A binder at this site has to cover small nonpolar side chains while satisfying the charged groups and exposed backbone that lie among them. Burying carbon is generally favorable, but a polar group stripped of its water needs a new partner. The target was a CBS-domain-containing membrane protein from Halobacteria, possibly just one domain of it, and the binder was a 115-residue nanobody.

Target sequence: MTVSDLMRKNVVTATPDTAASELAQQMRDENVGSVVVEADNRPAGIVTDRDLAVGPFAESADPETVTAEDVMTSDLTTVTTDTGVMELCDELCEASVRRMPVVDGDGTLAGIVTLDDLHVLFAREQQNLTDVIEAESPPY

Starting nanobody: QVQLQESGGGLVQAGGSLRLSCAASGSILGVIFWTWYRQAPGKQREWVATMLGPSLLYYASSVEGRFTLSRDNAKNTVYLQMNSLKPEDTAVYYCNLETLIGSYWGQGTQVTVSS

A model of the two together, with the target as the first chain:
Amino acid sequence: MTVSDLMRKNVVTATPDTAASELAQQMRDENVGSVVVEADNRPAGIVTDRDLAVGPFAESADPETVTAEDVMTSDLTTVTTDTGVMELCDELCEASVRRMPVVDGDGTLAGIVTLDDLHVLFAREQQNLTDVIEAESPPY
Amino acid sequence: QVQLQESGGGLVQAGGSLRLSCAASGSILGVIFWTWYRQAPGKQREWVATMLGPSLLYYASSVEGRFTLSRDNAKNTVYLQMNSLKPEDTAVYYCNLETLIGSYWGQGTQVTVSS
């Protein structure tokens, strides 16, 4: 099982020049906690609802003119579509993040994967194993 | 549903002071930006000041040192203390509240600074 089996392919994206107020509107309209900033079909950064609350930086804090590029996390950690699920867990832990953009072999944005998606996966697999145990266990 | 009400505008002589209030009714959760704008007749709306999240304060260069933002969390109200007012501060002042749930605007309050 690889990241490509788990990832969400329909990623909410914005351009580097998207205003902070527009990002907040996108998060509301799409019911997401983050937006991937994309340039030239590549992930350039990510903006979370927390990033919007913590900070535009030095020059201006006008929500209509502060941009995604101004507020995004530019030290972006990504995984590839071929990354194994166990390696993904390690990458999320090392980066201390709840989500990662997924890129293909060319570095093109292919999807997004979240800690919640992993939790759902593991809960489902744990239930499958439990069903086997119950079927093989007494009272037979 | 959130509604904003600005108050505290009026006529003041140059060098005077006013305090604007922006009171939010209803439940406000997930506040991102609490922002003051102003618009003089025939001009584009101008950014004045932003309270970002719980406590970060930013001001336009034209008002820095003269205007001070503050918040009363118990009243869900943001204040804009305007000191050393100038005729060029004359405008309708608008409050905007951006949250994870919605974007809300007040009706505006007129500030007029006479020379």

Every structure and binding outcome here came from computation, and none was measured.

In the starting model, the nanobody's framework met a target loop, with W47 against S60, A61 and D62, Y37 hydrogen-bonded to D62, and R45 in a salt bridge with E64. Of its three binding loops, CDR1 touched mostly nonpolar residues, CDR2 lay along the target from A53 to A61, and CDR3 reached target A24, R28 and D49. All substitutions were in the binder, each made on the best design so far and judged against it.

## Trial 1: P54L

P54, in CDR2, had no lasting contact with the target. Predicted binding after P54L was stronger, and the substitution was kept. The leucine found no steady partner either, but binder L56 now rested on target P56, and binder Y58 gained a hydrogen bond to the backbone of target F57. The benefit may have been indirect, through a shift of the loop.

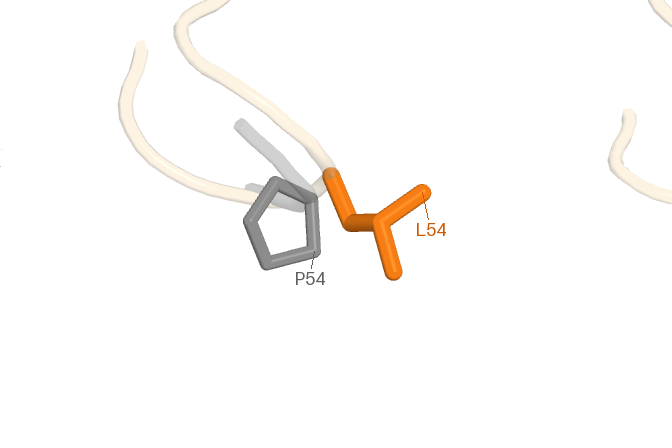
P54L, with the old side chain gray and the new one orange; target residues, blue in these close-ups, were too distant to draw here. In every panel, a dashed line is a polar contact in that particular model; the text counts only contacts that most of the models share.

## Trial 2: I32L

I32, in CDR1, lay against target L52. With I32L in place, computed binding rose, and this became the best design so far. L32 held that contact and added target A24 and A53. Leucine branches farther from the backbone than isoleucine, which probably let the same volume fit better among these helical residues.

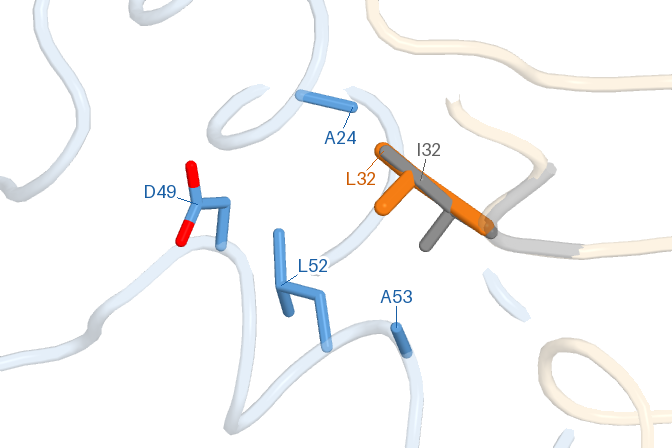
I32L beside target A24, D49, L52 and A53.

## Trial 3: L32F

Phenylalanine replaced the leucine that touched target A24, L52 and A53. L32F impaired predicted binding, so leucine stayed. The ring kept those partners and reached target D49, and binder L52 gained target V54, but binder L100 lost its contact with D49. The larger side chain may have crowded CDR3 away from its partner.

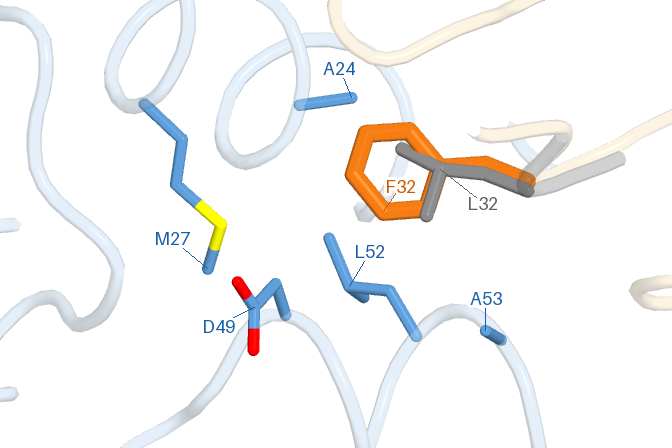
L32F with target A24, M27, D49, L52 and A53.

## Trial 4: Y58F

Y58, in CDR2, rested on target F57 and A61 and hydrogen-bonded to the F57 backbone. The Y58F variant was predicted to bind more weakly than the best design so far and was dropped. Its ring kept the same neighbors but could not form the hydrogen bond, suggesting that the tyrosine's hydroxyl mattered.

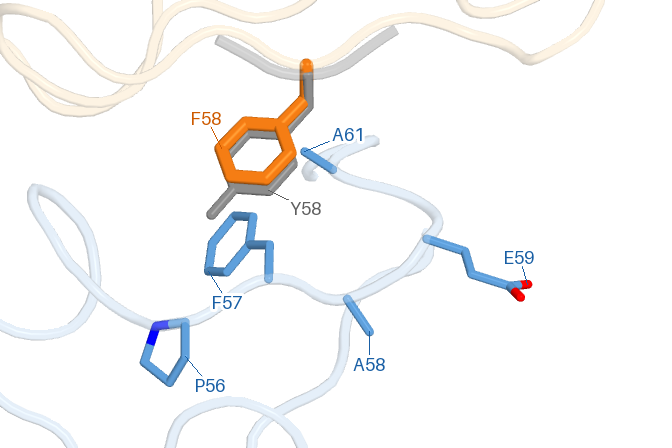
Y58F beside target P56, F57, A58, E59 and A61.

## Trial 5: F33L

F33, in CDR1, sat among target A20, L52, F57 and P63. Modelled binding after F33L was far weaker, and phenylalanine was retained. The variant could not be placed reliably on the target, so its contacts were unknown. Leucine is also hydrophobic, but it probably could not span this patch as a broad, flat ring did.

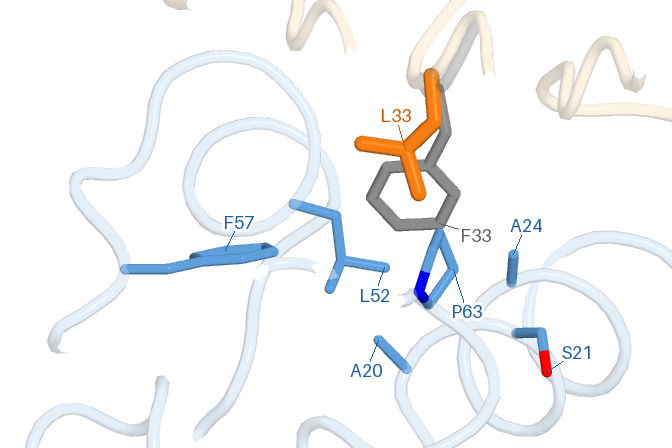
F33L overlaid on the earlier design's pose, near target A20, L52, F57 and P63.

## Trial 6: T50A

T50, in CDR2, touched target A61 and hydrogen-bonded to its backbone. With T50A in place, predicted binding fell sharply, and threonine stayed. No trustworthy bound arrangement emerged. Alanine lacks both the hydroxyl and a methyl group, so it may have left a gap beside an unpaired backbone group.

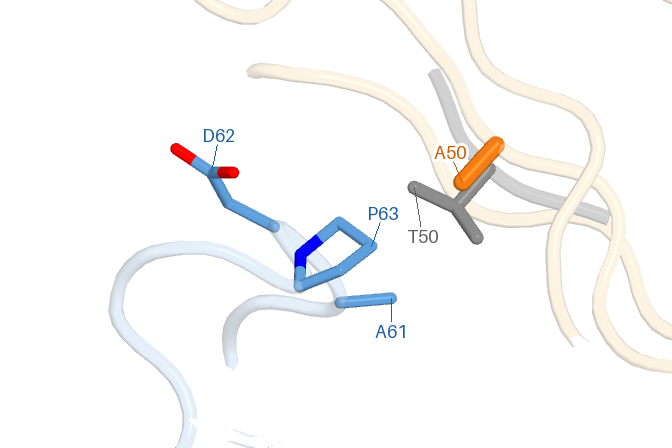
T50A with target A61, D62 and P63.

## Trial 7: Y58R

Arginine replaced the tyrosine that lay on target F57 and A61 and bonded to the F57 backbone. Y58R weakened computed binding and was set aside. R58 touched only target A61. Arginine can donate hydrogen bonds, but its flexible chain made none to the target here. Together with Y58F, this suggested that the position needed both a ring and the hydroxyl it held in place.

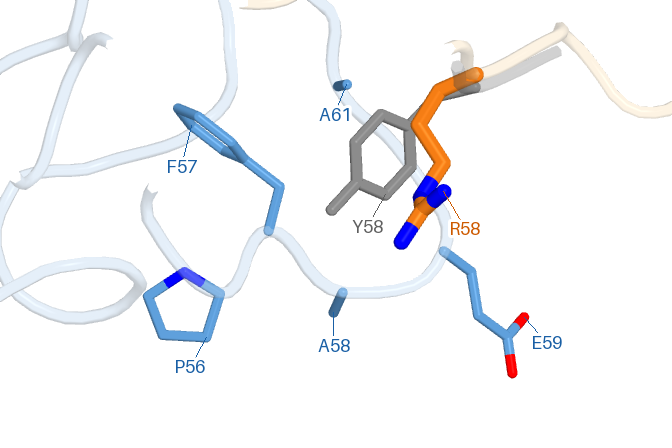
Y58R beside target P56, F57, A58, E59 and A61.

## Trial 8: S55G

S55, in CDR2, made no consistent contact with the target. For the S55G variant, predicted binding was stronger than for the best design so far, and the substitution joined P54L and I32L.

G55 had no steady contact either, but neighboring L54 gained a backbone-to-backbone hydrogen bond with target A53. In CDR1, T35 reached target P63, L32 exchanged target A53 for D49, and F33 lost target A20 and L52. Glycine allows backbone angles that are difficult for other residues, which may have let CDR2 settle against the end of the target helix.

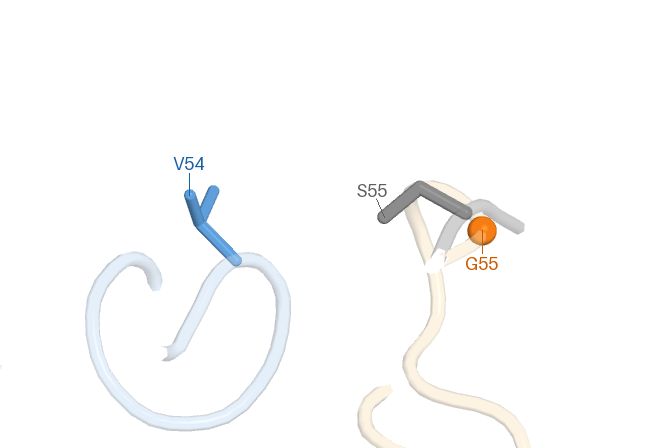
S55G near target V54.

## Trial 9: V31P

V31, in CDR1, only grazed target A53. Predicted binding after V31P was much weaker, and valine was kept. The modelling gave no dependable complex. So faint a contact hardly explained the loss; more likely, proline's constrained backbone disturbed the loop carrying binder L32 and F33.

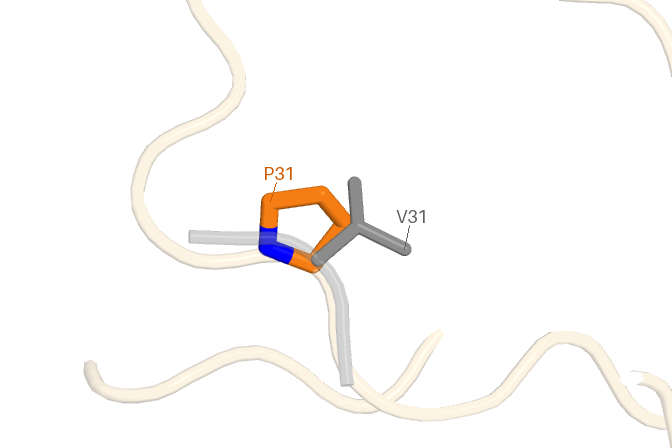
V31P overlaid on the earlier design's pose, with no target residue near enough to draw.

## Trial 10: T99D

T99, in CDR3, hydrogen-bonded through its backbone to target R28. With T99D in place, computed binding fell steeply, and the substitution was discarded. The variant's position on the target was uncertain. An acid near arginine might look attractive, but binder E98 already paired with target R28, and another negative charge beside E98 may have unsettled the loop.

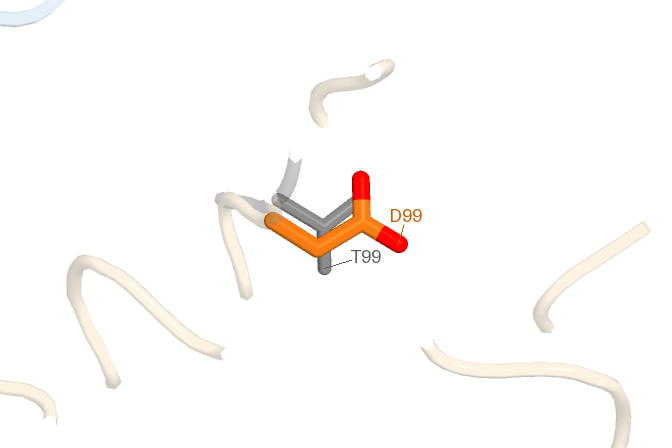
T99D overlaid on the earlier design's pose, with no target residue within drawing range.

## Trial 11: F33L with G55 present

In the design carrying S55G, binder F33 touched only target F57 and P63. F33L again severely impaired predicted binding and was not adopted. As before, no reliable complex was found. Even with fewer partners, the ring appeared to supply a shape or bulk that leucine could not.

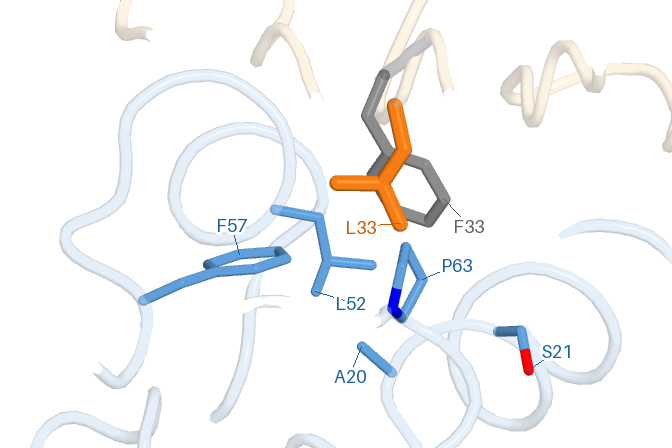
F33L overlaid on the earlier design's pose, with target A20, S21, L52, F57 and P63.

## Trial 12: I101T

I101, in CDR3, brushed target R28. The I101T variant's computed binding was on par with that of the best design so far, which stayed unchanged. Threonine touched R28 just as lightly. The position probably contributed little to the interface, so a smaller, more polar side chain was tolerated.

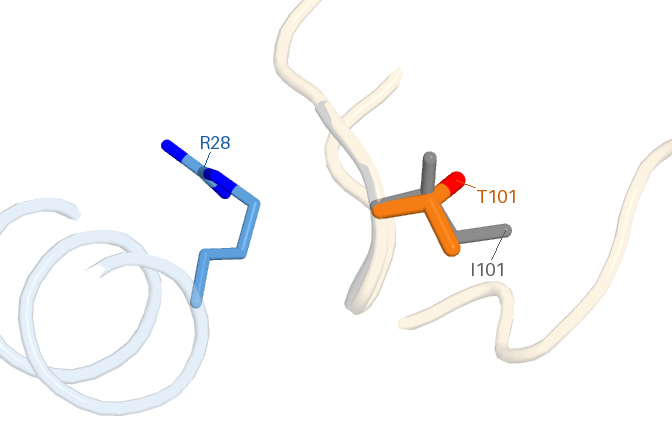
I101T near target R28.

## Trial 13: L100Y

L100, in CDR3, rested against target D49. Modelled binding after L100Y was far weaker, so leucine remained. Tyrosine skimmed target M27, R28, N31, V32 and D49 without settling on any. Its long, rigid side chain probably did not fit the space, trading a snug contact for glancing ones.

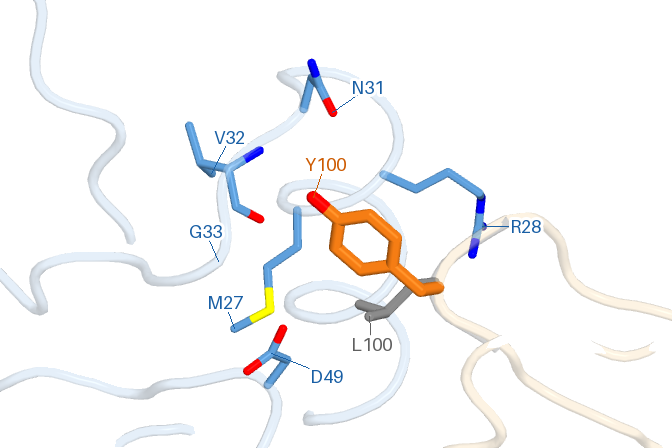
L100Y with target M27, R28, N31, V32, G33 and D49.

## Trial 14: L32A

Binder L32 now lay against target A24, D49 and L52. With L32A in place, predicted binding dropped heavily, and leucine was kept. No convincing placement was obtained, but alanine presumably left this space underfilled. Alongside isoleucine and phenylalanine, it pointed to a narrow preference in both size and shape.

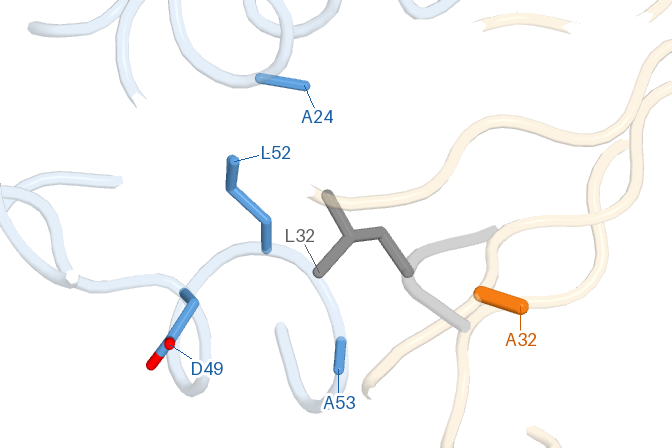
L32A overlaid on the earlier design's pose, with target A24, D49, L52 and A53.

## Trial 15: S103Y

S103, in CDR3, made only marginal contact with target R28. S103Y greatly reduced computed binding and was rejected. There was no dependable complex to inspect, and the old contact did not explain the result. One possibility was that a bulky ring had no room where serine had fitted.

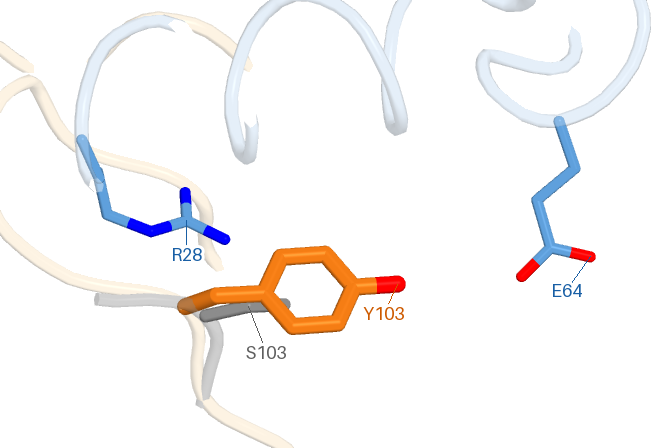
S103Y overlaid on the earlier design's pose, near target R28 and E64.

## Trial 16: L54P

This substitution restored the original proline where binder L54 now touched target V54 and shared a backbone hydrogen bond with target A53. The L54P variant was predicted to bind about as well as the best design so far, so L54 stayed.

Proline kept the V54 contact but lost the hydrogen bond, consistent with its lack of a backbone NH, and binder L32 moved from target D49 back to A53. The contacts did not explain the level result. Perhaps G55 now gave the loop the freedom that removing proline had first provided.

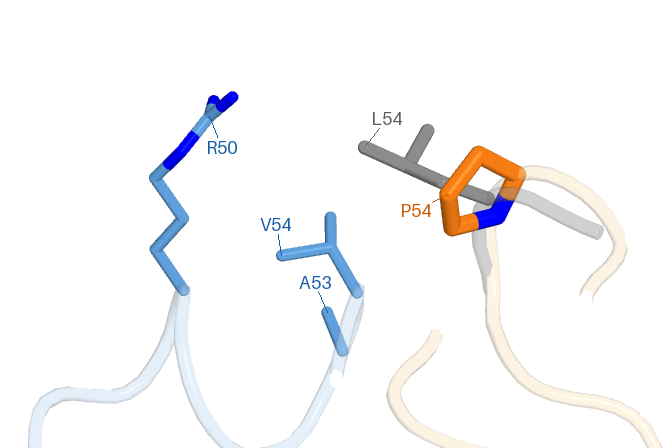
L54P with target R50, A53 and V54.

## Trial 17: F33D

Aspartate replaced the CDR1 ring that rested on target F57 and P63. Predicted binding after F33D was far weaker, and phenylalanine stayed. The variant had no well-defined bound position. Like leucine, aspartate lacked the ring's breadth, and it probably added the cost of putting a charge against a nonpolar surface.

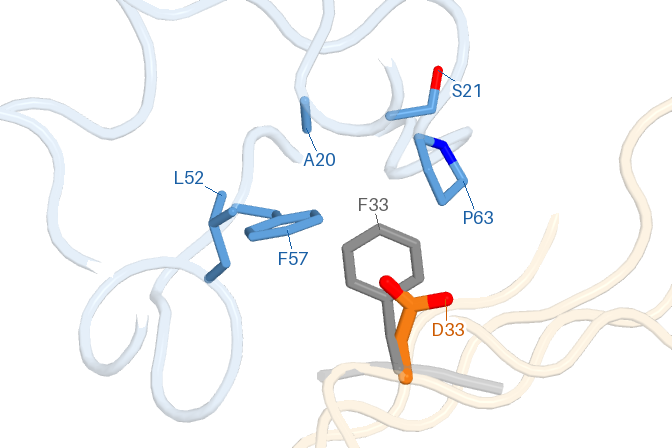
F33D overlaid on the earlier design's pose, near target A20, L52, F57 and P63.

## What this target wants from a binder

The best design overall came from trial 8 and carried I32L, P54L and S55G. Its predicted binding was far stronger than that of the starting nanobody, although confidence in the modelled interface was only moderate.

Final nanobody: QVQLQESGGGLVQAGGSLRLSCAASGSILGVLFWTWYRQAPGKQREWVATMLGLGLLYYASSVEGRFTLSRDNAKNTVYLQMNSLKPEDTAVYYCNLETLIGSYWGQGTQVTVSS

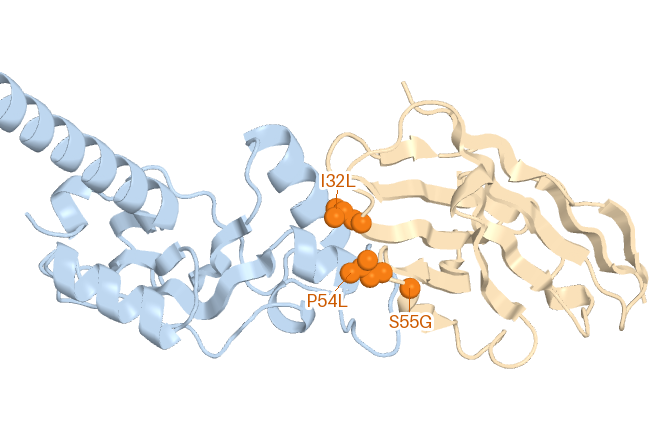
The final complex, with the target pale blue, the binder pale orange and the side chains changed by I32L, P54L and S55G as orange spheres.

The predictions favored closely fitted hydrophobic side chains: leucine at binder position 32 against target A24, D49 and L52, phenylalanine at 33 against target F57 and P63, and leucine over tyrosine at 100 beside target D49. Hydrophobic character alone was not enough, since isoleucine or phenylalanine at 32 and leucine at 33 all fared worse.

They also favored hydroxyl groups that paired with the target's backbone, from binder T50 to target A61 and from binder Y58 to target F57. Glycine was preferred to serine at binder position 55, apparently for loop freedom, and with it present, leucine and proline served about equally at 54.

Binder Y37 and W47 stayed against the target loop around D62, and salt bridges joined binder R45 to target E64 and binder E98 to target R28. These contacts appeared in both the starting and final models, but no substitution tested them.

The predictions argued against shrinking binder residues 32, 33 or 50, and against proline at 31, aspartate at 33 or 99, and tyrosine at 100 or 103. Light contact with the target did not make a position safe to change: binder I101 tolerated threonine, whereas the substitutions at V31 and S103 carried large predicted losses.